# Interface mutations in a minibinder against a DUF1573 protein

The binder covered a patch of strands and loops on a DUF1573 domain-containing protein from Bacteroidota, where leucines and prolines form a hydrophobic surface bordered by charged residues.

Target sequence: MKRFFLLLLLASATTFGLQAQTPAAAAPAATTEVDADGPQMTFEAVEVDYGTIAQDSEPFRVFKFTNTGSEPALILNARGSCGCTVPSYSKAPVAPGESSEIKVRYDTHRIGQFRKRVTLTTNVPGDPIVLTIKGKVEPKAAEPAAVPAGEDGMFKSGGK

Starting 93-residue minibinder: PSLEELVERAFARRSRSMRERLLAEIREFRRRYGELYEQIREFVLEYIRENGGKITAEAIIDGFGEAAVQTEDREALELLIRMLMIIKNDPNN

Here is the predicted structure of the unmutated complex.
């Protein structure tokens, strides 16, 4: 049972350790740039904010990426942090220079603030890729405060 | 059955060029990584058995995917990727 073992050893702490690979402009020769051979997945954003939305609003958001490496990139698996967060992705490899996306569905019937993660298992070296969705779902404002719910069922406007 | 036999059967209705390229990759992998080849073969056969026993292109690819995940071996993953690229790039895929 050696699944994920090597990946975890090399990238055991996404928040940990070696920060050497990501200074946007401070490190003129970023470690990944020097070792850019191989697959690389460069996301436009790793966090998507739904904002404040009404209950049952459009549930899908996408995470777009480009393979900025020299070899095909592959998503082997994607796992949401809860059943309310369902990723979908293509099982096809993404060629160098090609772009693709991960579509994430959040259950927008669930009222309240949310912050959920999707963890990707890929062939890209280094830390596991973690995507985040966040937002706030508010109840629909359509509660009839002026008319009790049972009253309409008893009155039929059979005539005009 | 060998991985070559499984691929022959599973991709029998796919293009001949696709089959031949897939077989070439598997034969080279067997030559270089014989012990890992046997591990992959066992995972693929178990996957097929657990999923109804049908030898289809989808079952073979999913079996290789499971093997790559379970072995966590870089070479198994590279073989899977080369196979998927052959399928993706075949004009009659």
């Amino acid at each position: 049972m050696k699944r994920f073992f090597l990946l975890l050893l090399l990238a055991s702490a996404t928040t940990f350790g070696l920060q050497a690979q990501t200074p946007a402009a401070a490190a003129p020769a970023a470690t990944t740039e020097v070792d850019a051979d191989g697959p690389q997945m460069t996301f436009e954003a790793v966090e998507v904010d739904y904002g404040t939305i009404a209950q049952d609003s459009e549930p899908f958001r996408v995470f777009k990426f480009t393979n900025t490496g020299s070899e095909p990139a592959l998503i082997l698996n994607a796992r949401g942090s809860c059943g309310c967060t369902v990723p979908s992705y293509s099982k096809a490899p993404v060629a160098p220079g090609e772009s693709s996306e991960i579509k994430v569905r959040y259950d927008t019937h669930r009222i309240g603030q949310f912050r959920k993660r999707v963890t990707l298992t890929t062939n890209v070296p280094g830390d596991p890729i973690v995507l985040t969705i966040k937002g706030k779902v508010e109840p629909k404002a359509a509660e009839p405060a002026a008319v009790p719910a049972g009253e309409d069922g008893m009155f039929k406007s059979g005539g005009k | 059955p060998s991985l070559e036999e499984l691929v022959e059967r599973a991709f029998a209705r796919r293009s001949r060029s696709m089959r031949e390229r897939l077989l070439a990759e598997i034969r080279e992998f067997r030559r270089r990584y014989g012990e890992l080849y046997e591990q992959i073969r066992e995972f693929v056969l178990e996957y097929i058995r657990e999923n109804g026993g049908k030898i289809t292109a989808e079952a073979i690819i999913d079996g290789f995917g499971e093997a790559a995940v379970q072995t966590e071996d870089r070479e198994a993953l590279e073989l899977l990727i080369r196979m998927l690229m052959i399928i993706k790039n075949d004009p009659n895929n």

All structures and effects on binding described here were computed, not measured. Mutations refer to the binder, and each trial was made from, and compared with, the best design so far.

## Trial 1. L77Q

Leu77, in binder helix 5, lay against target Leu76 and Asn123. With L77Q, predicted binding was greatly reduced. The variant could not be placed reliably, perhaps because a polar amide covered Leu76 poorly.

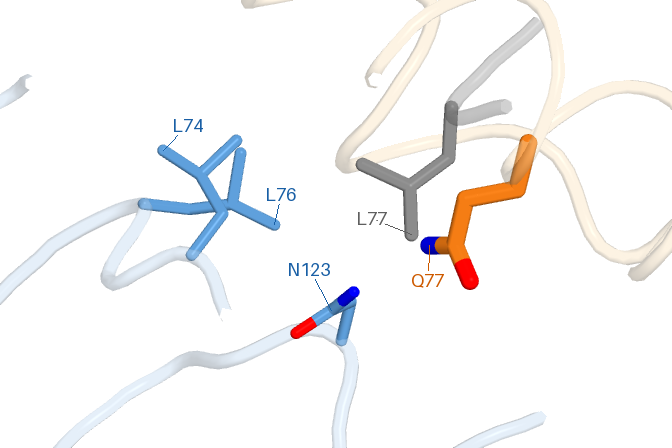
L77Q overlaid on the earlier pose near Leu74, Leu76 and Asn123, with the old side chain gray, the new one orange and target residues blue. In every panel, a dashed line is a polar contact in that particular model; the discussion ignores those that don't recur across predictions.

## Trial 2. V69A and I81A

Val69 in helix 4 had no stable target contact, whereas Ile81 in helix 5 touched target Pro72, Leu74 and Asn123. Shortening both to alanine left predicted binding essentially unchanged. In a shifted pose, Ala69 reached target Leu76 and Ala81 kept only Leu74. Gains elsewhere may have offset losses, which included the salt bridge to target Lys91. Neither mutation was kept.

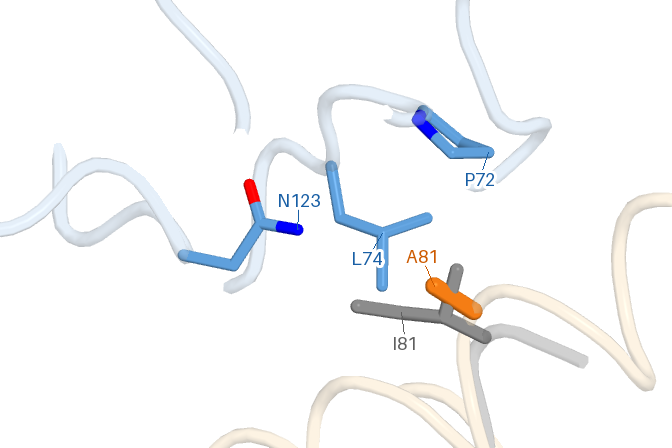
I81A with target Pro72, Leu74 and Asn123.

## Trial 3. K88Y

Lys88 in helix 5 hydrogen-bonded to the backbone of target Pro93 and formed a salt bridge with Glu98. K88Y ranked worse, and its placement was uncertain. Tyrosine's lack of positive charge probably contributed.

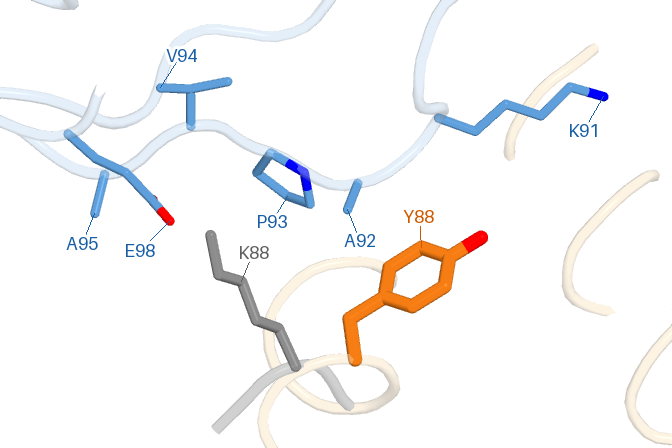
K88Y overlaid on the earlier pose near target Pro93 and Glu98.

## Trial 4. V69Y and E72G

Neither Val69 nor the binder's loop residue Glu72 touched the target consistently. Predicted affinity was lower with V69Y and E72G together. No dependable pose emerged, and their effects could not be separated.

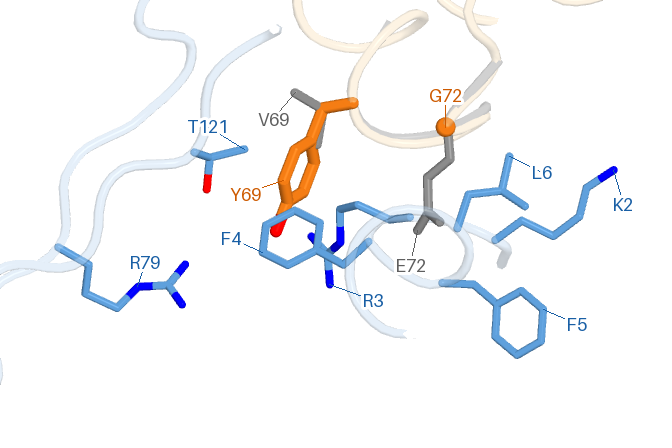
V69Y and E72G overlaid on the earlier pose, with target Lys2 to Leu6, Arg79 and Thr121.

## Trial 5. D62N and L80W

Asp62 in helix 4 formed a salt bridge with target Lys91, and Leu80 in helix 5 touched target Leu74. The double mutant ranked far worse and had no reliable pose. Lost charge pairing, tryptophan's bulk or both could have been responsible.

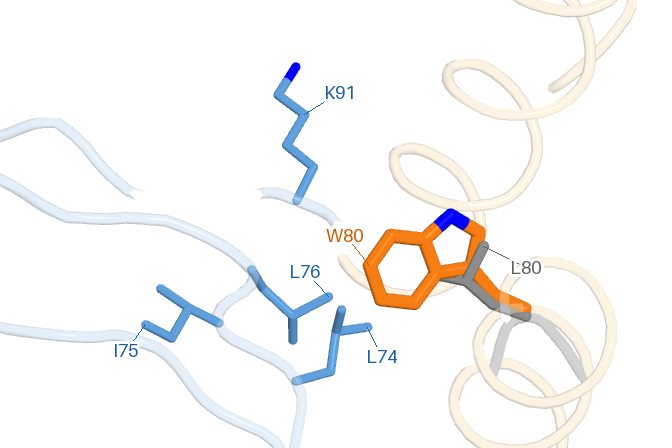
L80W overlaid on the earlier pose near target Leu74, Leu76 and Lys91.

## Trial 6. E72L

E72L replaced the loop glutamate, which had no persistent target partner. It was predicted to be very damaging, and the binder's position became uncertain. The contacts did not explain this.

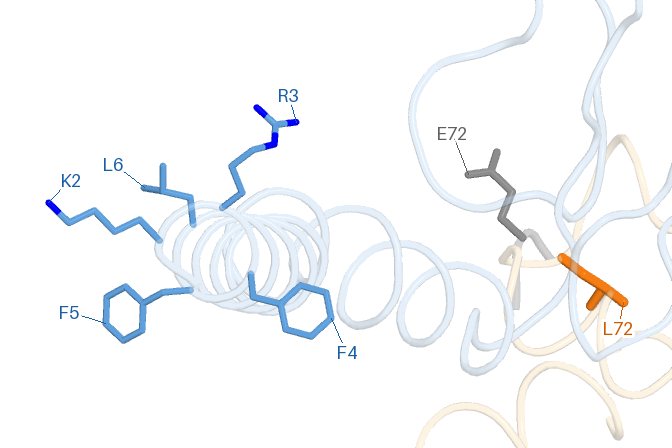
E72L with target Lys2 to Leu6.

## Trial 7. L84K

Leu84 in helix 5 rested on target Leu74 and Pro93. Predicted affinity was far lower with L84K. No convincing pose was found, plausibly because burying a charge against these nonpolar residues is costly.

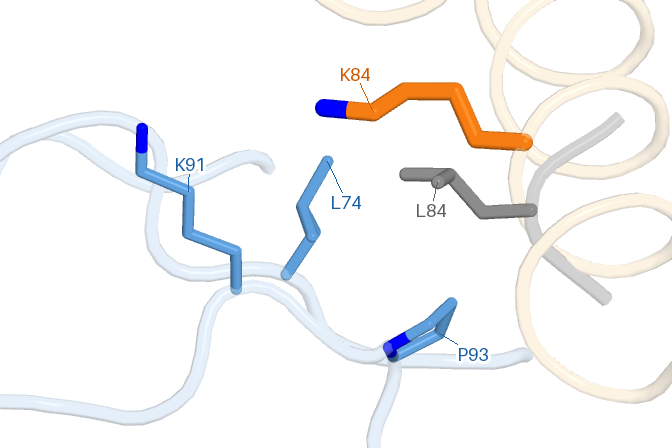
L84K overlaid on the earlier pose near target Leu74, Lys91 and Pro93.

## Trial 8. L80Q

L80Q changed Leu80, beside target Leu74, while leaving binder Asp62 intact. The variant ranked far worse and lacked a well-defined pose, suggesting that this position favored an aliphatic side chain.

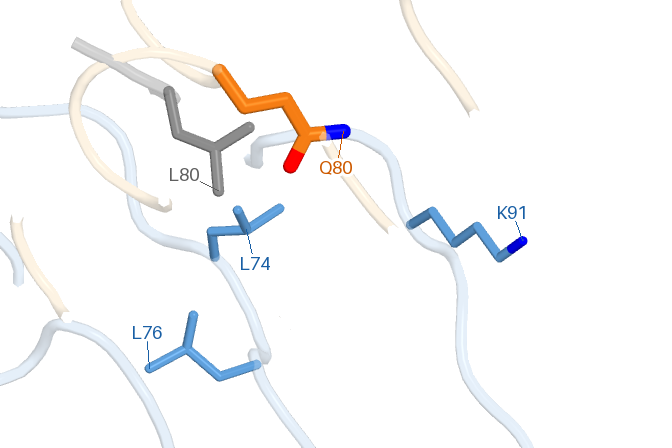
L80Q with target Leu74, Leu76 and Lys91.

## Trial 9. V69F and E72G

Val69 and Glu72, both without steady target contacts, became phenylalanine and glycine. Predicted binding was reduced, and the pose was unresolved. As in trial 4, either the aromatic ring or the altered loop could have been at fault.

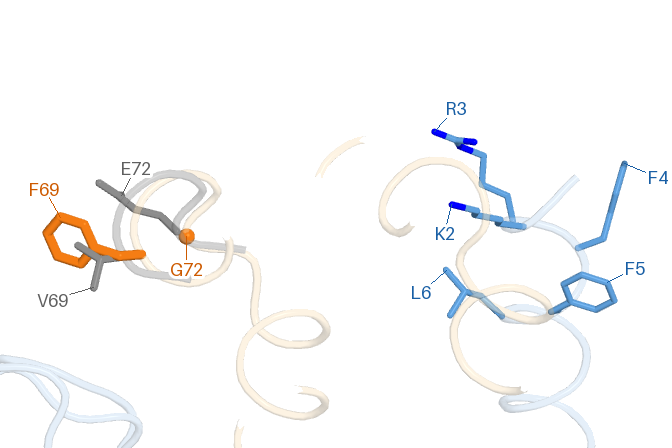
V69F and E72G with target Lys2 to Leu6.

## Trial 10. I81V

I81V trimmed a methyl group from Ile81, which touched target Pro72, Leu74 and Asn123. It ranked better and replaced the starting design as the best design so far. Val81 kept Pro72 and Leu74, while a shift in pose separated binder Glu78 from target Glu71. An easier fit or less charge repulsion may have helped.

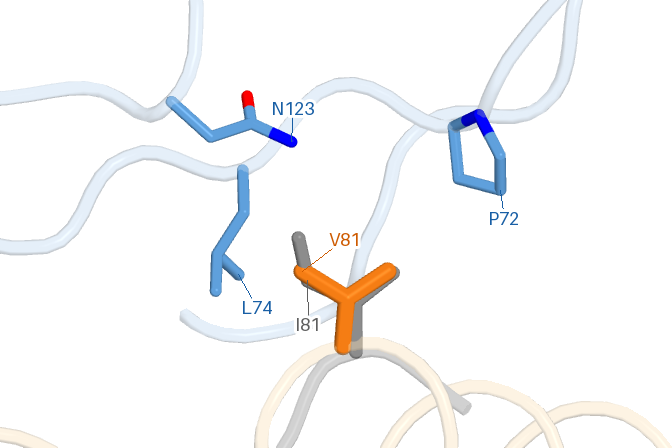
I81V with target Pro72, Leu74 and Asn123.

## Trial 11. E58L and K88R

Glu58 in helix 4 had no regular partner, while Lys88 engaged target Pro93 and Glu98. Together, E58L and K88R ranked worse. Leu58 found no partner either, and Arg88 kept the salt bridge but not the backbone hydrogen bond. The binder shifted, drawing Leu80 off target Leu74 and returning Glu78 toward target Glu71. Any of these changes could have contributed.

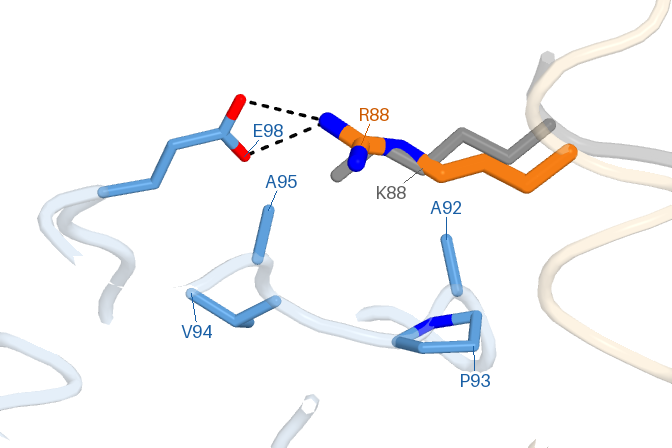
K88R with target Pro93 and Glu98.

## Trial 12. V81L

Val81 sat against target Pro72 and Leu74. V81L sharply reduced predicted binding and left no trustworthy pose. Leucine branches farther from the backbone than valine or isoleucine, so its shape may have crowded this site.

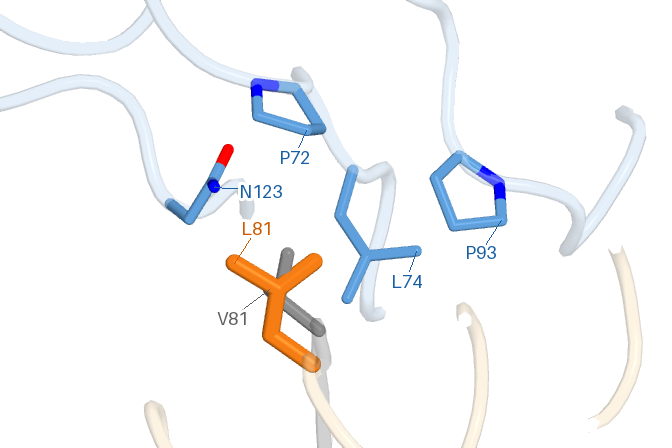
V81L with target Pro72, Leu74, Pro93 and Asn123.

## Trial 13. K88E

K88E reversed the charge of Lys88, the partner of target Glu98 and the Pro93 backbone. Predicted affinity was far lower. The pose was uncertain, but glutamate would be expected to repel Glu98 and could not donate lysine's hydrogen bond.

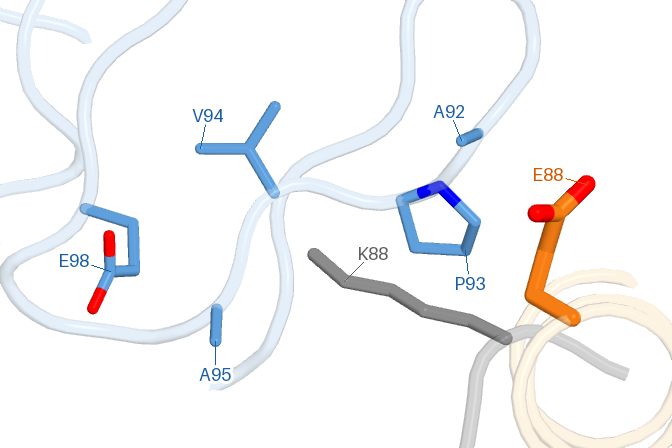
K88E with target Pro93 and Glu98.

## Trial 14. G65R and L77Q

Gly65 in helix 4 made no lasting contact, and Leu77 touched target Leu76 and Asn123. Predicted binding improved with G65R and L77Q, and both were carried forward.

Arg65 hydrogen-bonded to the backbone of target Ile75, Leu76 and Lys91 and lay along Lys91, while Gln77 only grazed Leu76 and Asn123. As the pose shifted, Leu80 left target Leu74 and Val81 left target Pro72. Given trial 1, the new side chain at position 65 plausibly compensated for Gln77, although G65R was never tested alone.

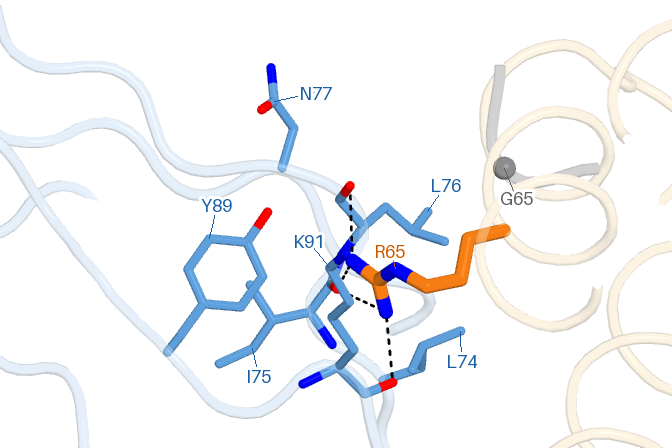
G65R with target Ile75, Leu76 and Lys91.

## Trial 15. R65I

R65I removed the arginine that bonded to the target backbone at Ile75, Leu76 and Lys91. It was predicted to be tolerated, ranking about the same, and Arg65 was retained. Ile65 contacted target Leu76 and Lys91, and Val81 regained target Pro72. Nonpolar packing apparently could substitute for the hydrogen bonds.

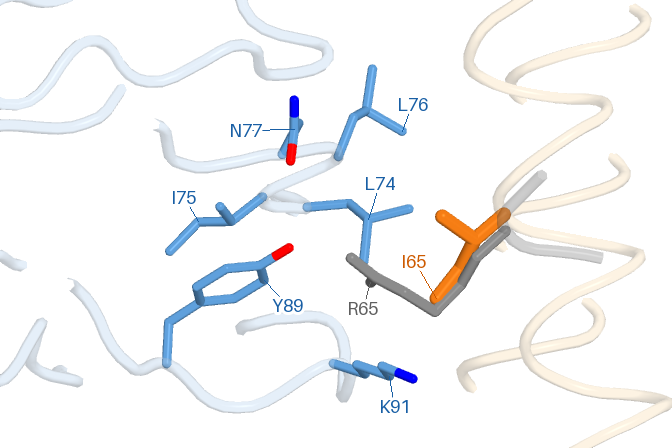
R65I with target Ile75, Leu76 and Lys91.

## Trial 16. V69Y

In the best design so far, Val69 touched target Leu76. V69Y ranked far better and was kept. Tyr69 extended across target Leu76, Asn77 and Thr121, and this broader coverage of the strands probably outweighed Leu84's lost contact with target Leu74. The contrast with trial 4 could reflect the absence of E72G or the intervening mutations.

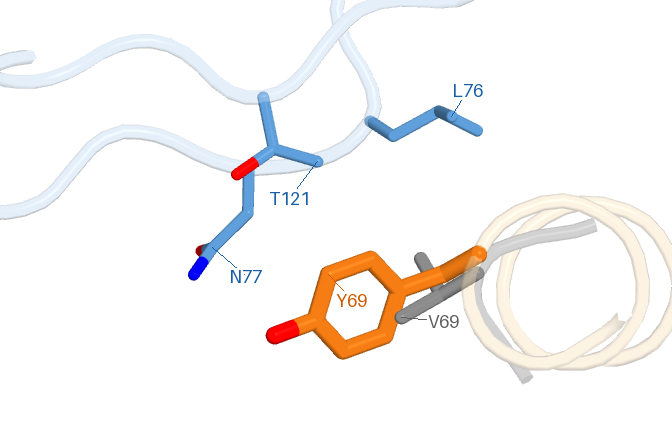
V69Y with target Leu76, Asn77 and Thr121.

## What this target wants from a binder

The best design overall carried G65R, V69Y, L77Q and I81V, and ranked far better than the start.

Final sequence: PSLEELVERAFARRSRSMRERLLAEIREFRRRYGELYEQIREFVLEYIRENGGKITAEAIIDGFREAAYQTEDREAQELLVRMLMIIKNDPNN

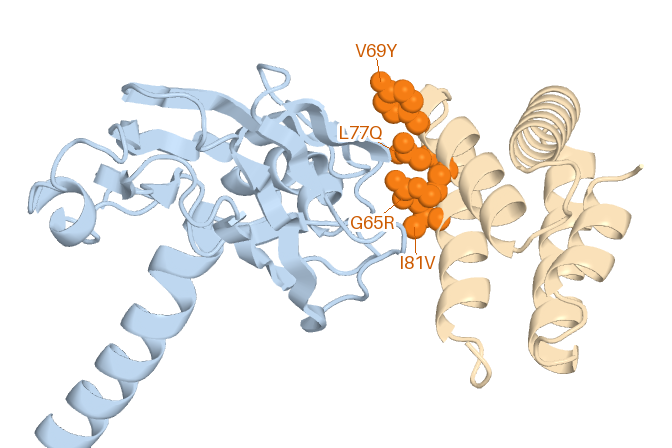
The final complex, with the target pale blue, the binder pale orange and side chains that differ from the start as orange spheres.

The predictions favored nonpolar helix 5 side chains over the target's leucine and proline patch. In the final model, Val81 met target Leu74 and Pro93, Leu84 met Pro93, and Met85 met Pro72, Pro93 and Ala95. Lys88, the best residue tried at its position, paired with target Glu98 and the Pro93 backbone.

On helix 4, the favored arrangement had Asp62 opposite target Lys91, arginine or isoleucine at position 65 beside target Leu76 and Lys91, and tyrosine at position 69 over the strands.

The predictions argued against leucine at binder position 81, lysine at 84, and glutamate or tyrosine at 88. Glutamine at 77 was accommodated only in designs that had also replaced Gly65 and Ile81. They also favored keeping binder Glu72 and Leu80, although neither contacted the target steadily in the final model.